Client: The target is a putative transcriptional regulator from Campylobacter.

Target sequence: MNGEFLTTKQVKELYGWCDTTLWRYVNAGYIEKFKLGPRTVLYSKASIDKFIASAVKVTPSGSKSC

Starting minibinder: SEAARRASAIDNLEMLISIVEEAANDPNAAYDADTTESAFKNIRSIRKKTKSKSLRRLLRRSFELMIRLIRKAGDSWLLRLAPKAFLQ

Here is the predicted structure of the unmutated complex.
């Protein structure tokens, strides 16, 4: 269970998502975020891995536009 | 292209408005500073490049909404960034 939490930069580097895509996944409840401070968040790697394992190709709607 | 600029503007505006709404209405709201700043920079770039009057109008109305919410939130960092993106 190493690397349980990732920064936004780490998530973008590892998974290739742009900011608005990551925001949409969190907003939809697919990925958990945690408040580290008023302007700092972390993301649960376990939640991302679970999301990817369950629904790799999320269909549509321009979520890849940055 | 103007179509690409509009799609990008809408995408970034949706995220920014949600962030500002949360900041205005939830004392425990958190947002990533780098993501937020990048989105405002994207909006500024789109505003300076676009020739579309309808997109300029969308940006102006979006700013009017956001600045009211930012003032309600009392967030001085957002108060500095939003006018820079939409007016300067």
């Amino acid at each position: 269970m190493n690397g349980e939490f990732l920064t936004t930069k780490q998530v973008k580097e590892l998974y290739g998502w742009c900011d608005t895509t990551l925001w949409r996944y969190v907003n939809a409840g697919y990925i958990e975020k945690f408040k580290l401070g008023p302007r700092t968040v972390l993301y649960s790697k376990a939640s991302i891995d679970k999301f990817i394992a369950s629904a790799v190709k999320v269909t549509p709607s321009g979520s890849k536009s940055c | 292209s103007e179509a690409a600029r509009r799609a990008s503007a809408i995408d970034n505006l949706e995220m920014l408005i949600s962030i500002v709404e949360e900041a205005a209405n939830d004392p425990n709201a958190a947002y990533d500073a780098d993501t937020t700043e990048s989105a405002f920079k994207n909006i500024r770039s789109i505003r300076k490049k676009t020739k579309s009057k309808s997109l300029r109008r969308l940006l102006r109305r979006s700013f009017e909404l956001m600045i009211r919410l930012i003032r309600k939130a009392g967030d001085s960092w957002l108060l500095r960034l939003a006018p820079k993106a939409f007016l300067q």

Consultant: None of these binders has been made or tested, so all structures and binding effects are predictions.

Client: Should the binder changes D11E and A30W, taken together, be avoided?

Consultant: Yes, predicted binding drops. In the starting design, D11 rests against target T20 and forms a salt bridge with target R24, while loop residue A30 lies against target K35. The candidate has no reliable placement on the target. Either larger side chain might fit poorly, and the start remains the incumbent.

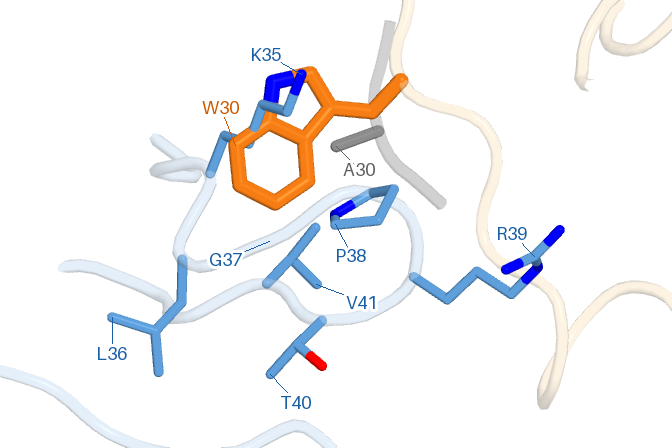
Binder change A30W on the earlier pose near target K35 and P38, with the old side chain gray, the new one orange and target residues blue. In every panel, a dashed line is a polar contact in that particular model; the description keeps to bonds found in a majority of the models.

Client: Tighter or looser binding after D32H with A33Y?

Consultant: Looser, by prediction. The binder's loop residue D32 hydrogen-bonds to target T8 and touches target V41, and A33 in helix 2 makes a backbone hydrogen bond with target R39. No dependable binding mode emerges with the two rings, which may crowd this close approach.

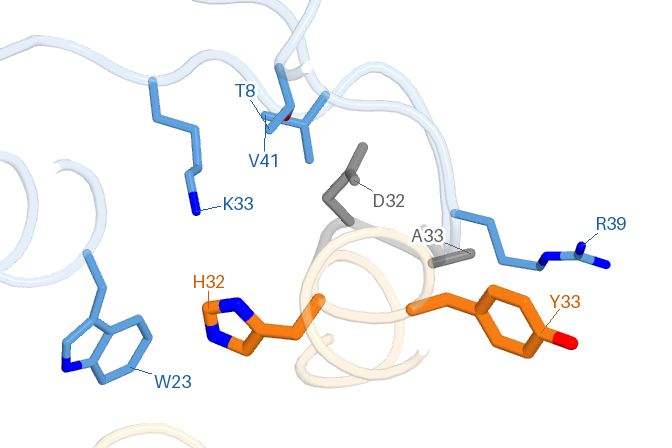
Binder changes D32H and A33Y, with target T8, R39 and V41.

Client: Is the S18G candidate a stronger binder?

Consultant: Yes, it is predicted to be far stronger, and it becomes the incumbent. S18 in binder helix 1 sits against target W23, whereas glycine only grazes it. Binder N28 also loses its backbone hydrogen bond to target K35. These losses don't explain the gain, though removing a polar side chain may give the tryptophan ring more room.

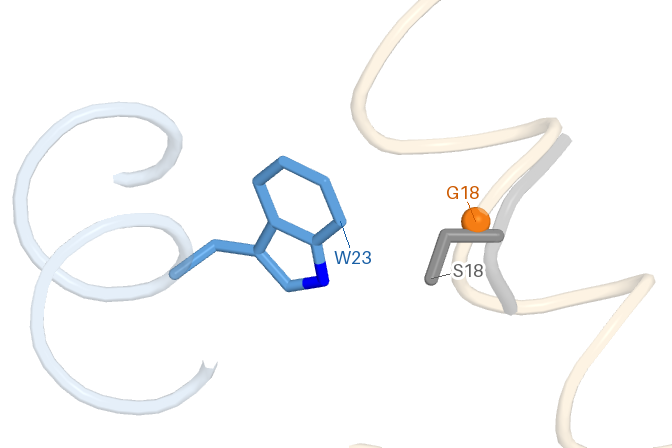
Binder change S18G beside target W23.

Client: Would D32A with D75H bind more weakly than the incumbent, or more strongly?

Consultant: Much more weakly, the predictions say, with no settled position on the target. The binder gives up two carboxylates: D32, which hydrogen-bonds to target T8, and D75, a loop residue that pairs with target R39. Either loss could be responsible.

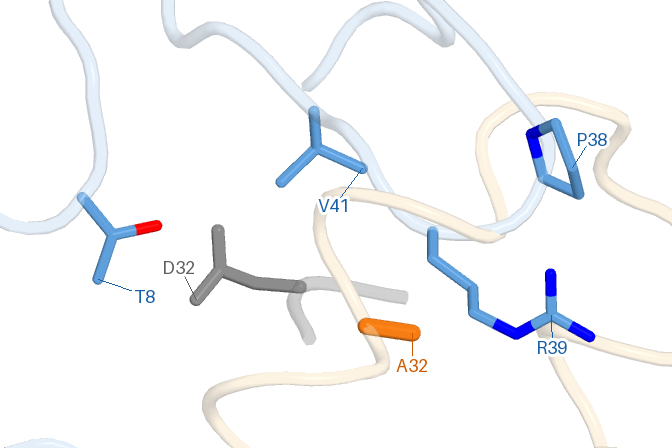
Binder change D32A on the earlier pose, near target T8 and V41.

Client: Evaluate D11E with E22D: better binder, worse binder, or equivalent?

Consultant: A far worse binder, as modelled. In binder helix 1, D11 hydrogen-bonds to target T20 and pairs with target R24, while E22 pairs with target K33. Both changes keep the charge, yet the complex becomes uncertain, suggesting that side-chain length matters at one or both positions.

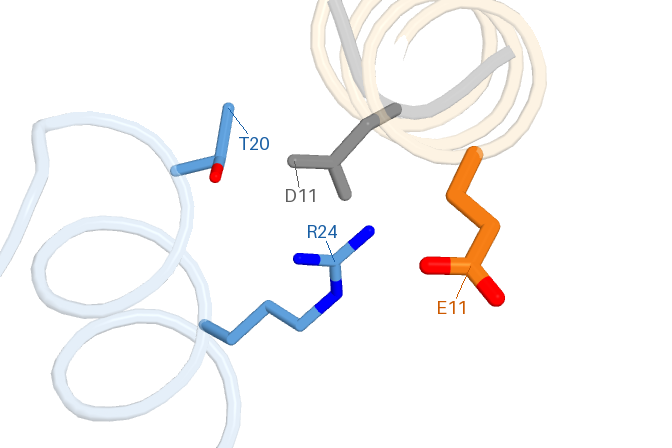
Binder change D11E on the earlier pose, with target T20 and R24.

Client: I need a short answer for my report: what is the expected effect of D11P?

Consultant: It is expected to diminish binding greatly, and no credible complex appears. Proline cannot reproduce the aspartate's polar bonds to target T20 and R24, and it may also distort binder helix 1.

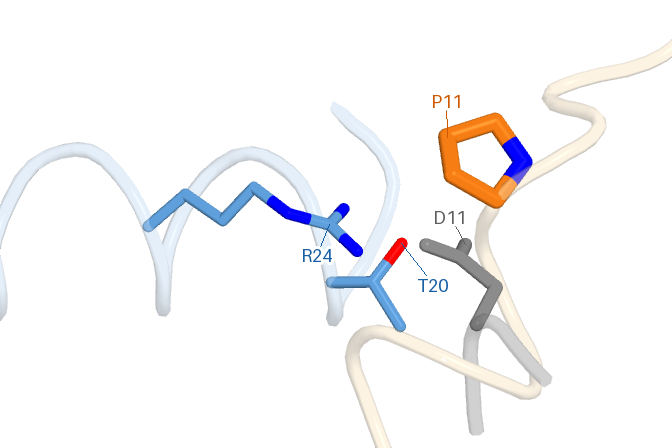
Binder change D11P on the earlier pose, with target T20 and R24.

Client: Should Y31K with A33L be avoided?

Consultant: No, the pair boosts predicted binding and joins S18G in the incumbent. Beforehand, the binder's loop residue Y31 makes backbone hydrogen bonds with target P38 and T40 and leans on target R39, while K31 simply rests on target P38. Binder A33 has a backbone bond to target R39, whereas L33 bonds to the backbone of target P38 and lies against both residues.

The binder also shifts. Its E22 and A30 switch their bonds from target K33 to K35, its D32 meets target K33, and its E14 leaves target W23. Leucine's added nonpolar contact plausibly helps, but neither change is isolated here.

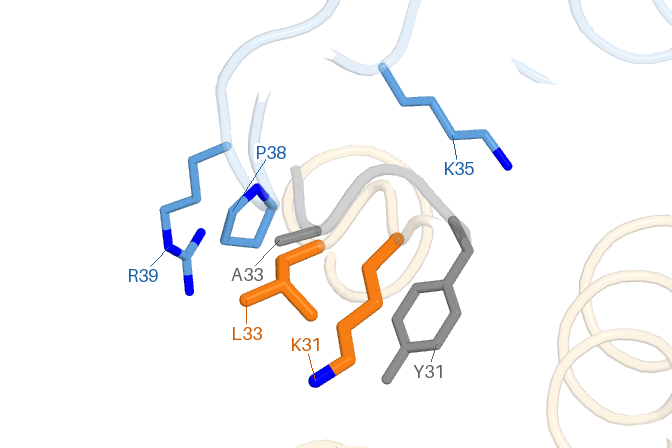
Binder changes Y31K and A33L near target K35, P38 and R39, with the old binder laid onto the new pose.

Client: Tighter or looser after A30E with L33W?

Consultant: Much looser, by prediction, with no clear docking arrangement. Binder A30 touches target K35 and bonds to it through the backbone, and binder L33 fits against target P38 and R39. Glutamate near a lysine sounds attractive, but either replacement may be too bulky.

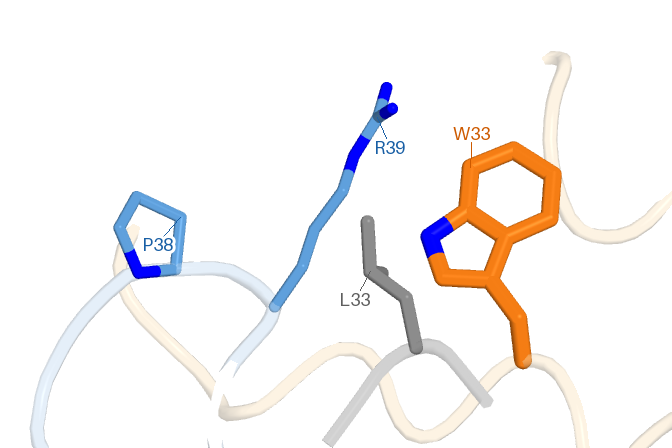
Binder change L33W beside target P38 and R39.

Client: Is the candidate with L33A and D34E a stronger binder?

Consultant: No, it is predicted to be far weaker, and its placement is unresolved. Alanine removes most of the side chain covering target P38 and R39. Next door in binder helix 2, D34 forms a salt bridge with that arginine, which a longer acid might misalign.

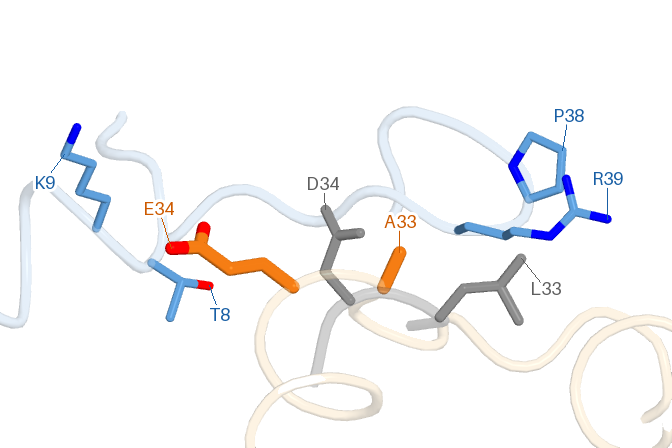
Binder changes L33A and D34E, with target P38 and R39.

Client: Would L33E alone bind more weakly than the incumbent, or more strongly?

Consultant: Far more weakly, according to the predictions, which yield no trustworthy complex. This single change shows that binder position 33 matters. Although target R39 is positive, the spot seems to favor a nonpolar group against the arginine's carbon chain and the ring of target P38.

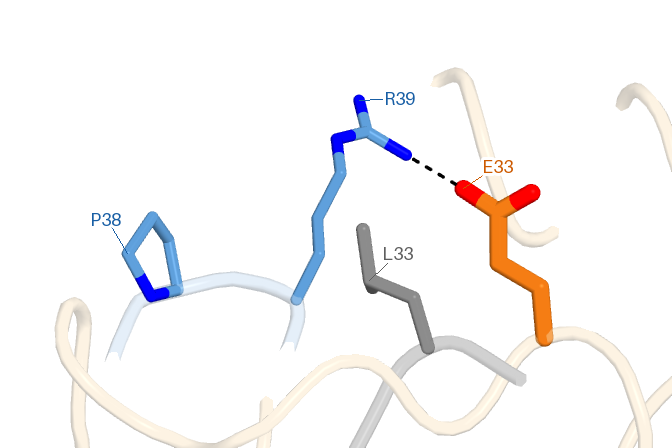
Binder change L33E beside target P38 and R39.

Client: Evaluate K31N with S38Y: better, worse, or equivalent?

Consultant: Far worse in predicted binding, with no well-defined fit. In the incumbent, K31 contacts target P38, and S38 in helix 2 hydrogen-bonds to target D19. Asparagine offers less nonpolar surface than lysine, and tyrosine puts its hydroxyl much farther out than serine, so either could hurt.

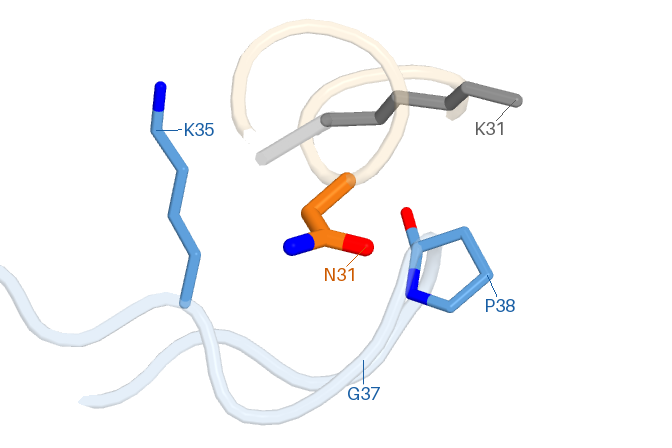
Binder change K31N on the earlier pose, near target K35, G37 and P38.

Client: Briefly, for my report, what is the expected effect of L33A with R44K?

Consultant: It is expected to diminish binding sharply, leaving the binder's position in doubt. R44 in binder helix 2 has no consistent target contact, so losing leucine's contact with target P38 and R39 is the likelier cause. An indirect effect of R44K remains possible.

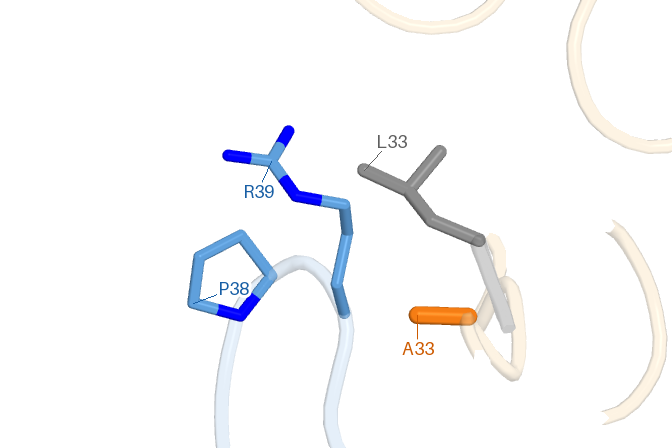
Binder change L33A beside target P38 and R39.

Client: Should T35S be avoided?

Consultant: In this incumbent, yes: predicted binding drops steeply, and no reliable arrangement remains. T35 in binder helix 2 only brushes target D19, so the contacts don't explain why losing a methyl group costs so much.

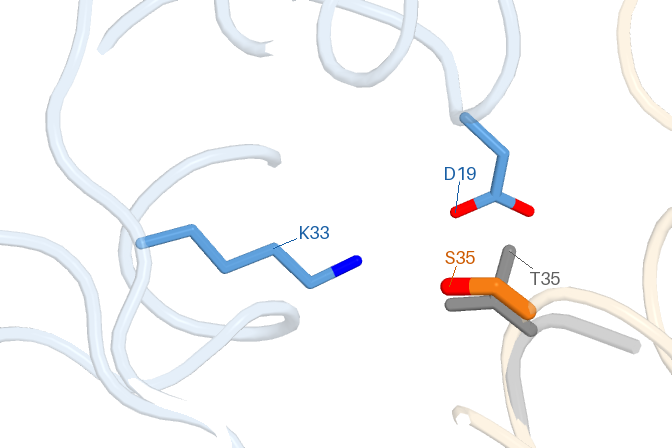
Binder change T35S, with target D19 and K33.

Client: Tighter or looser after E14P?

Consultant: Far looser, as modelled, without a convincing bound position. Binder E14 forms a salt bridge with target R24. Proline removes that charge and lacks the backbone NH needed for helical hydrogen bonding, so it may damage both the contact and helix 1.

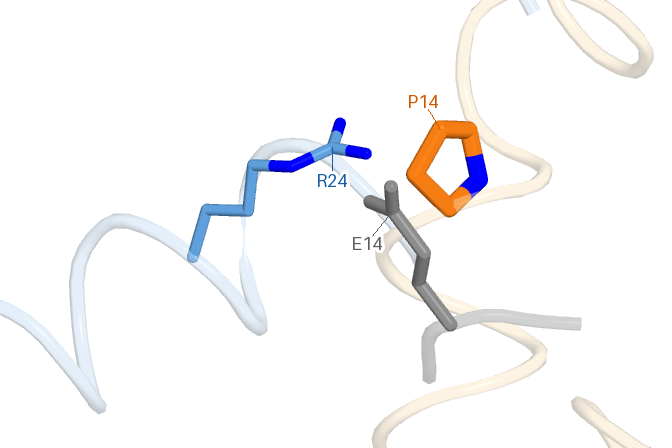
Binder change E14P on the earlier pose, beside target R24.

Client: Is the candidate with K31Y and T35S a stronger binder?

Consultant: Yes, it is predicted to be stronger, and it becomes the incumbent. Where binder K31 only rests on target P38, Y31 regains backbone bonds with target P38 and T40 and lies along target R39. Binder S35 now sits against target D19, which threonine only skims. The binder shifts, bringing its I19 onto target W23, returning the bonds of its E22 and A30 from target K35 to K33, and taking its D32 off target K33.

Since T35S alone does badly, serine's effect appears to depend on binder position 31, perhaps through the pose that tyrosine supports.

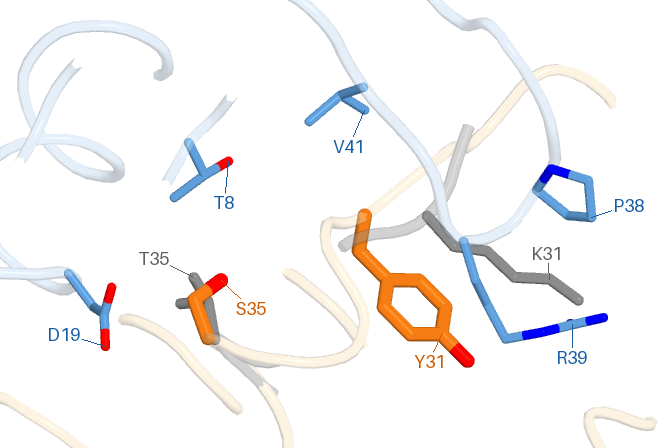
Binder changes K31Y and T35S near target D19, P38 and R39, with the old binder laid onto the new pose.

Client: Would A29W with L33W bind more weakly than the incumbent, or more strongly?

Consultant: Much more weakly is the prediction, with no secure placement. The binder's loop residue A29 lightly touches target K35 and P38, while L33 lies against target R39 and bonds to its backbone. Large rings may obstruct that pairing, though the two changes can't be separated.

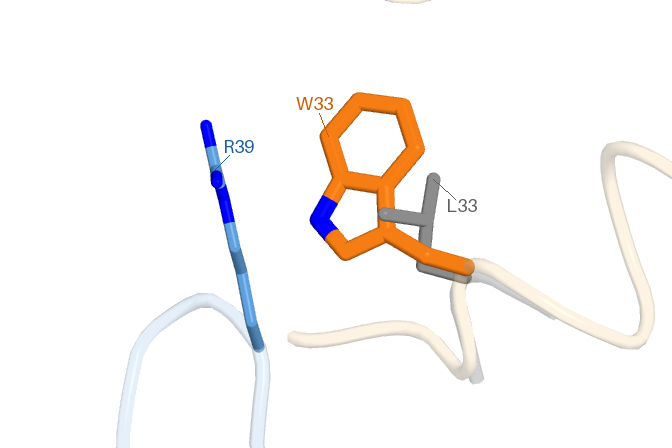
Binder change L33W beside target R39.

Client: Evaluate S35N with S38V: better, worse, or equivalent?

Consultant: A far worse binder, by prediction, and the complex is again ill-defined. Binder S35 contacts target D19, and binder S38 just reaches it. Small hydroxyl side chains may suit that acidic neighbor better than a longer amide or a nonpolar branch.

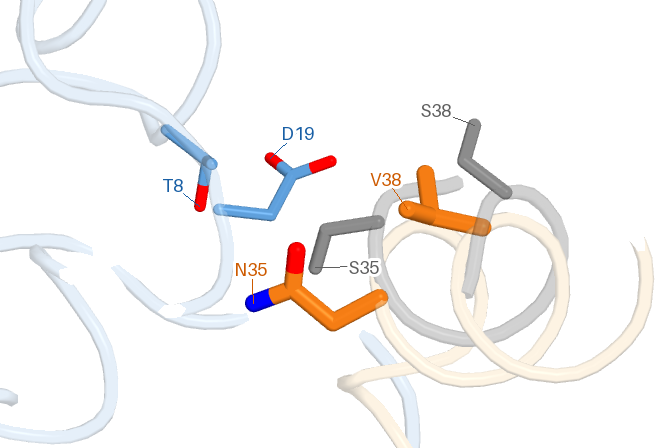
Binder changes S35N and S38V on the earlier pose, with target T8 and D19.

Client: Which design is best overall?

Consultant: The incumbent carrying S18G, A33L and T35S, with position 31 back at its original tyrosine. It is predicted to bind far better than the start, with a confidently modelled interface.

Final sequence: SEAARRASAIDNLEMLIGIVEEAANDPNAAYDLDSTESAFKNIRSIRKKTKSKSLRRLLRRSFELMIRLIRKAGDSWLLRLAPKAFLQ

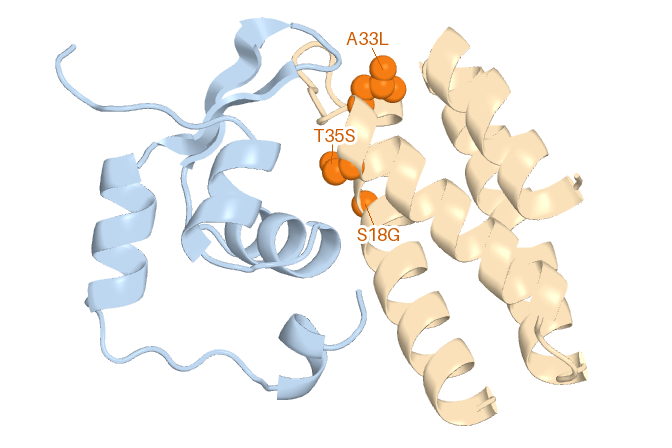
The whole final complex, with the target pale blue, the binder pale orange and side chains that differ from the start as orange spheres.

Client: What does this target want from a binder?

Consultant: On binder helix 1, the predictions favor acids facing the target's basic residues: D11 and E14 at target R24, and E22 at target K33. Binder D11 also hydrogen-bonds to target T20 and, like binder S8, to target S65. Around target W23 they favor the binder's nonpolar M15 and I19, with glycine at 18, the one change that gives a large predicted gain alone.

In the binder's loop and helix 2, they favor backbone pairing with target P38, R39 and T40, through aromatic Y31 and medium-sized, nonpolar L33. Nearby, the binder keeps a small A30 against target K35 and P38, an acidic D32 bonded to target T8, and small hydroxyl side chains near target D19, with serine at 35 favored only alongside Y31. Binder D75 and W77 add an acid and a ring around target R39.

The predictions argue against proline at binder positions 11 and 14, and against glutamate at 33. Less certainly, because those changes come in pairs, they disfavor large rings at 29, 30, 33 or 38, trimming L33 when lysine is at 31, removing the acids at 32 and 75, and altering the length of those at 11, 22 and 34.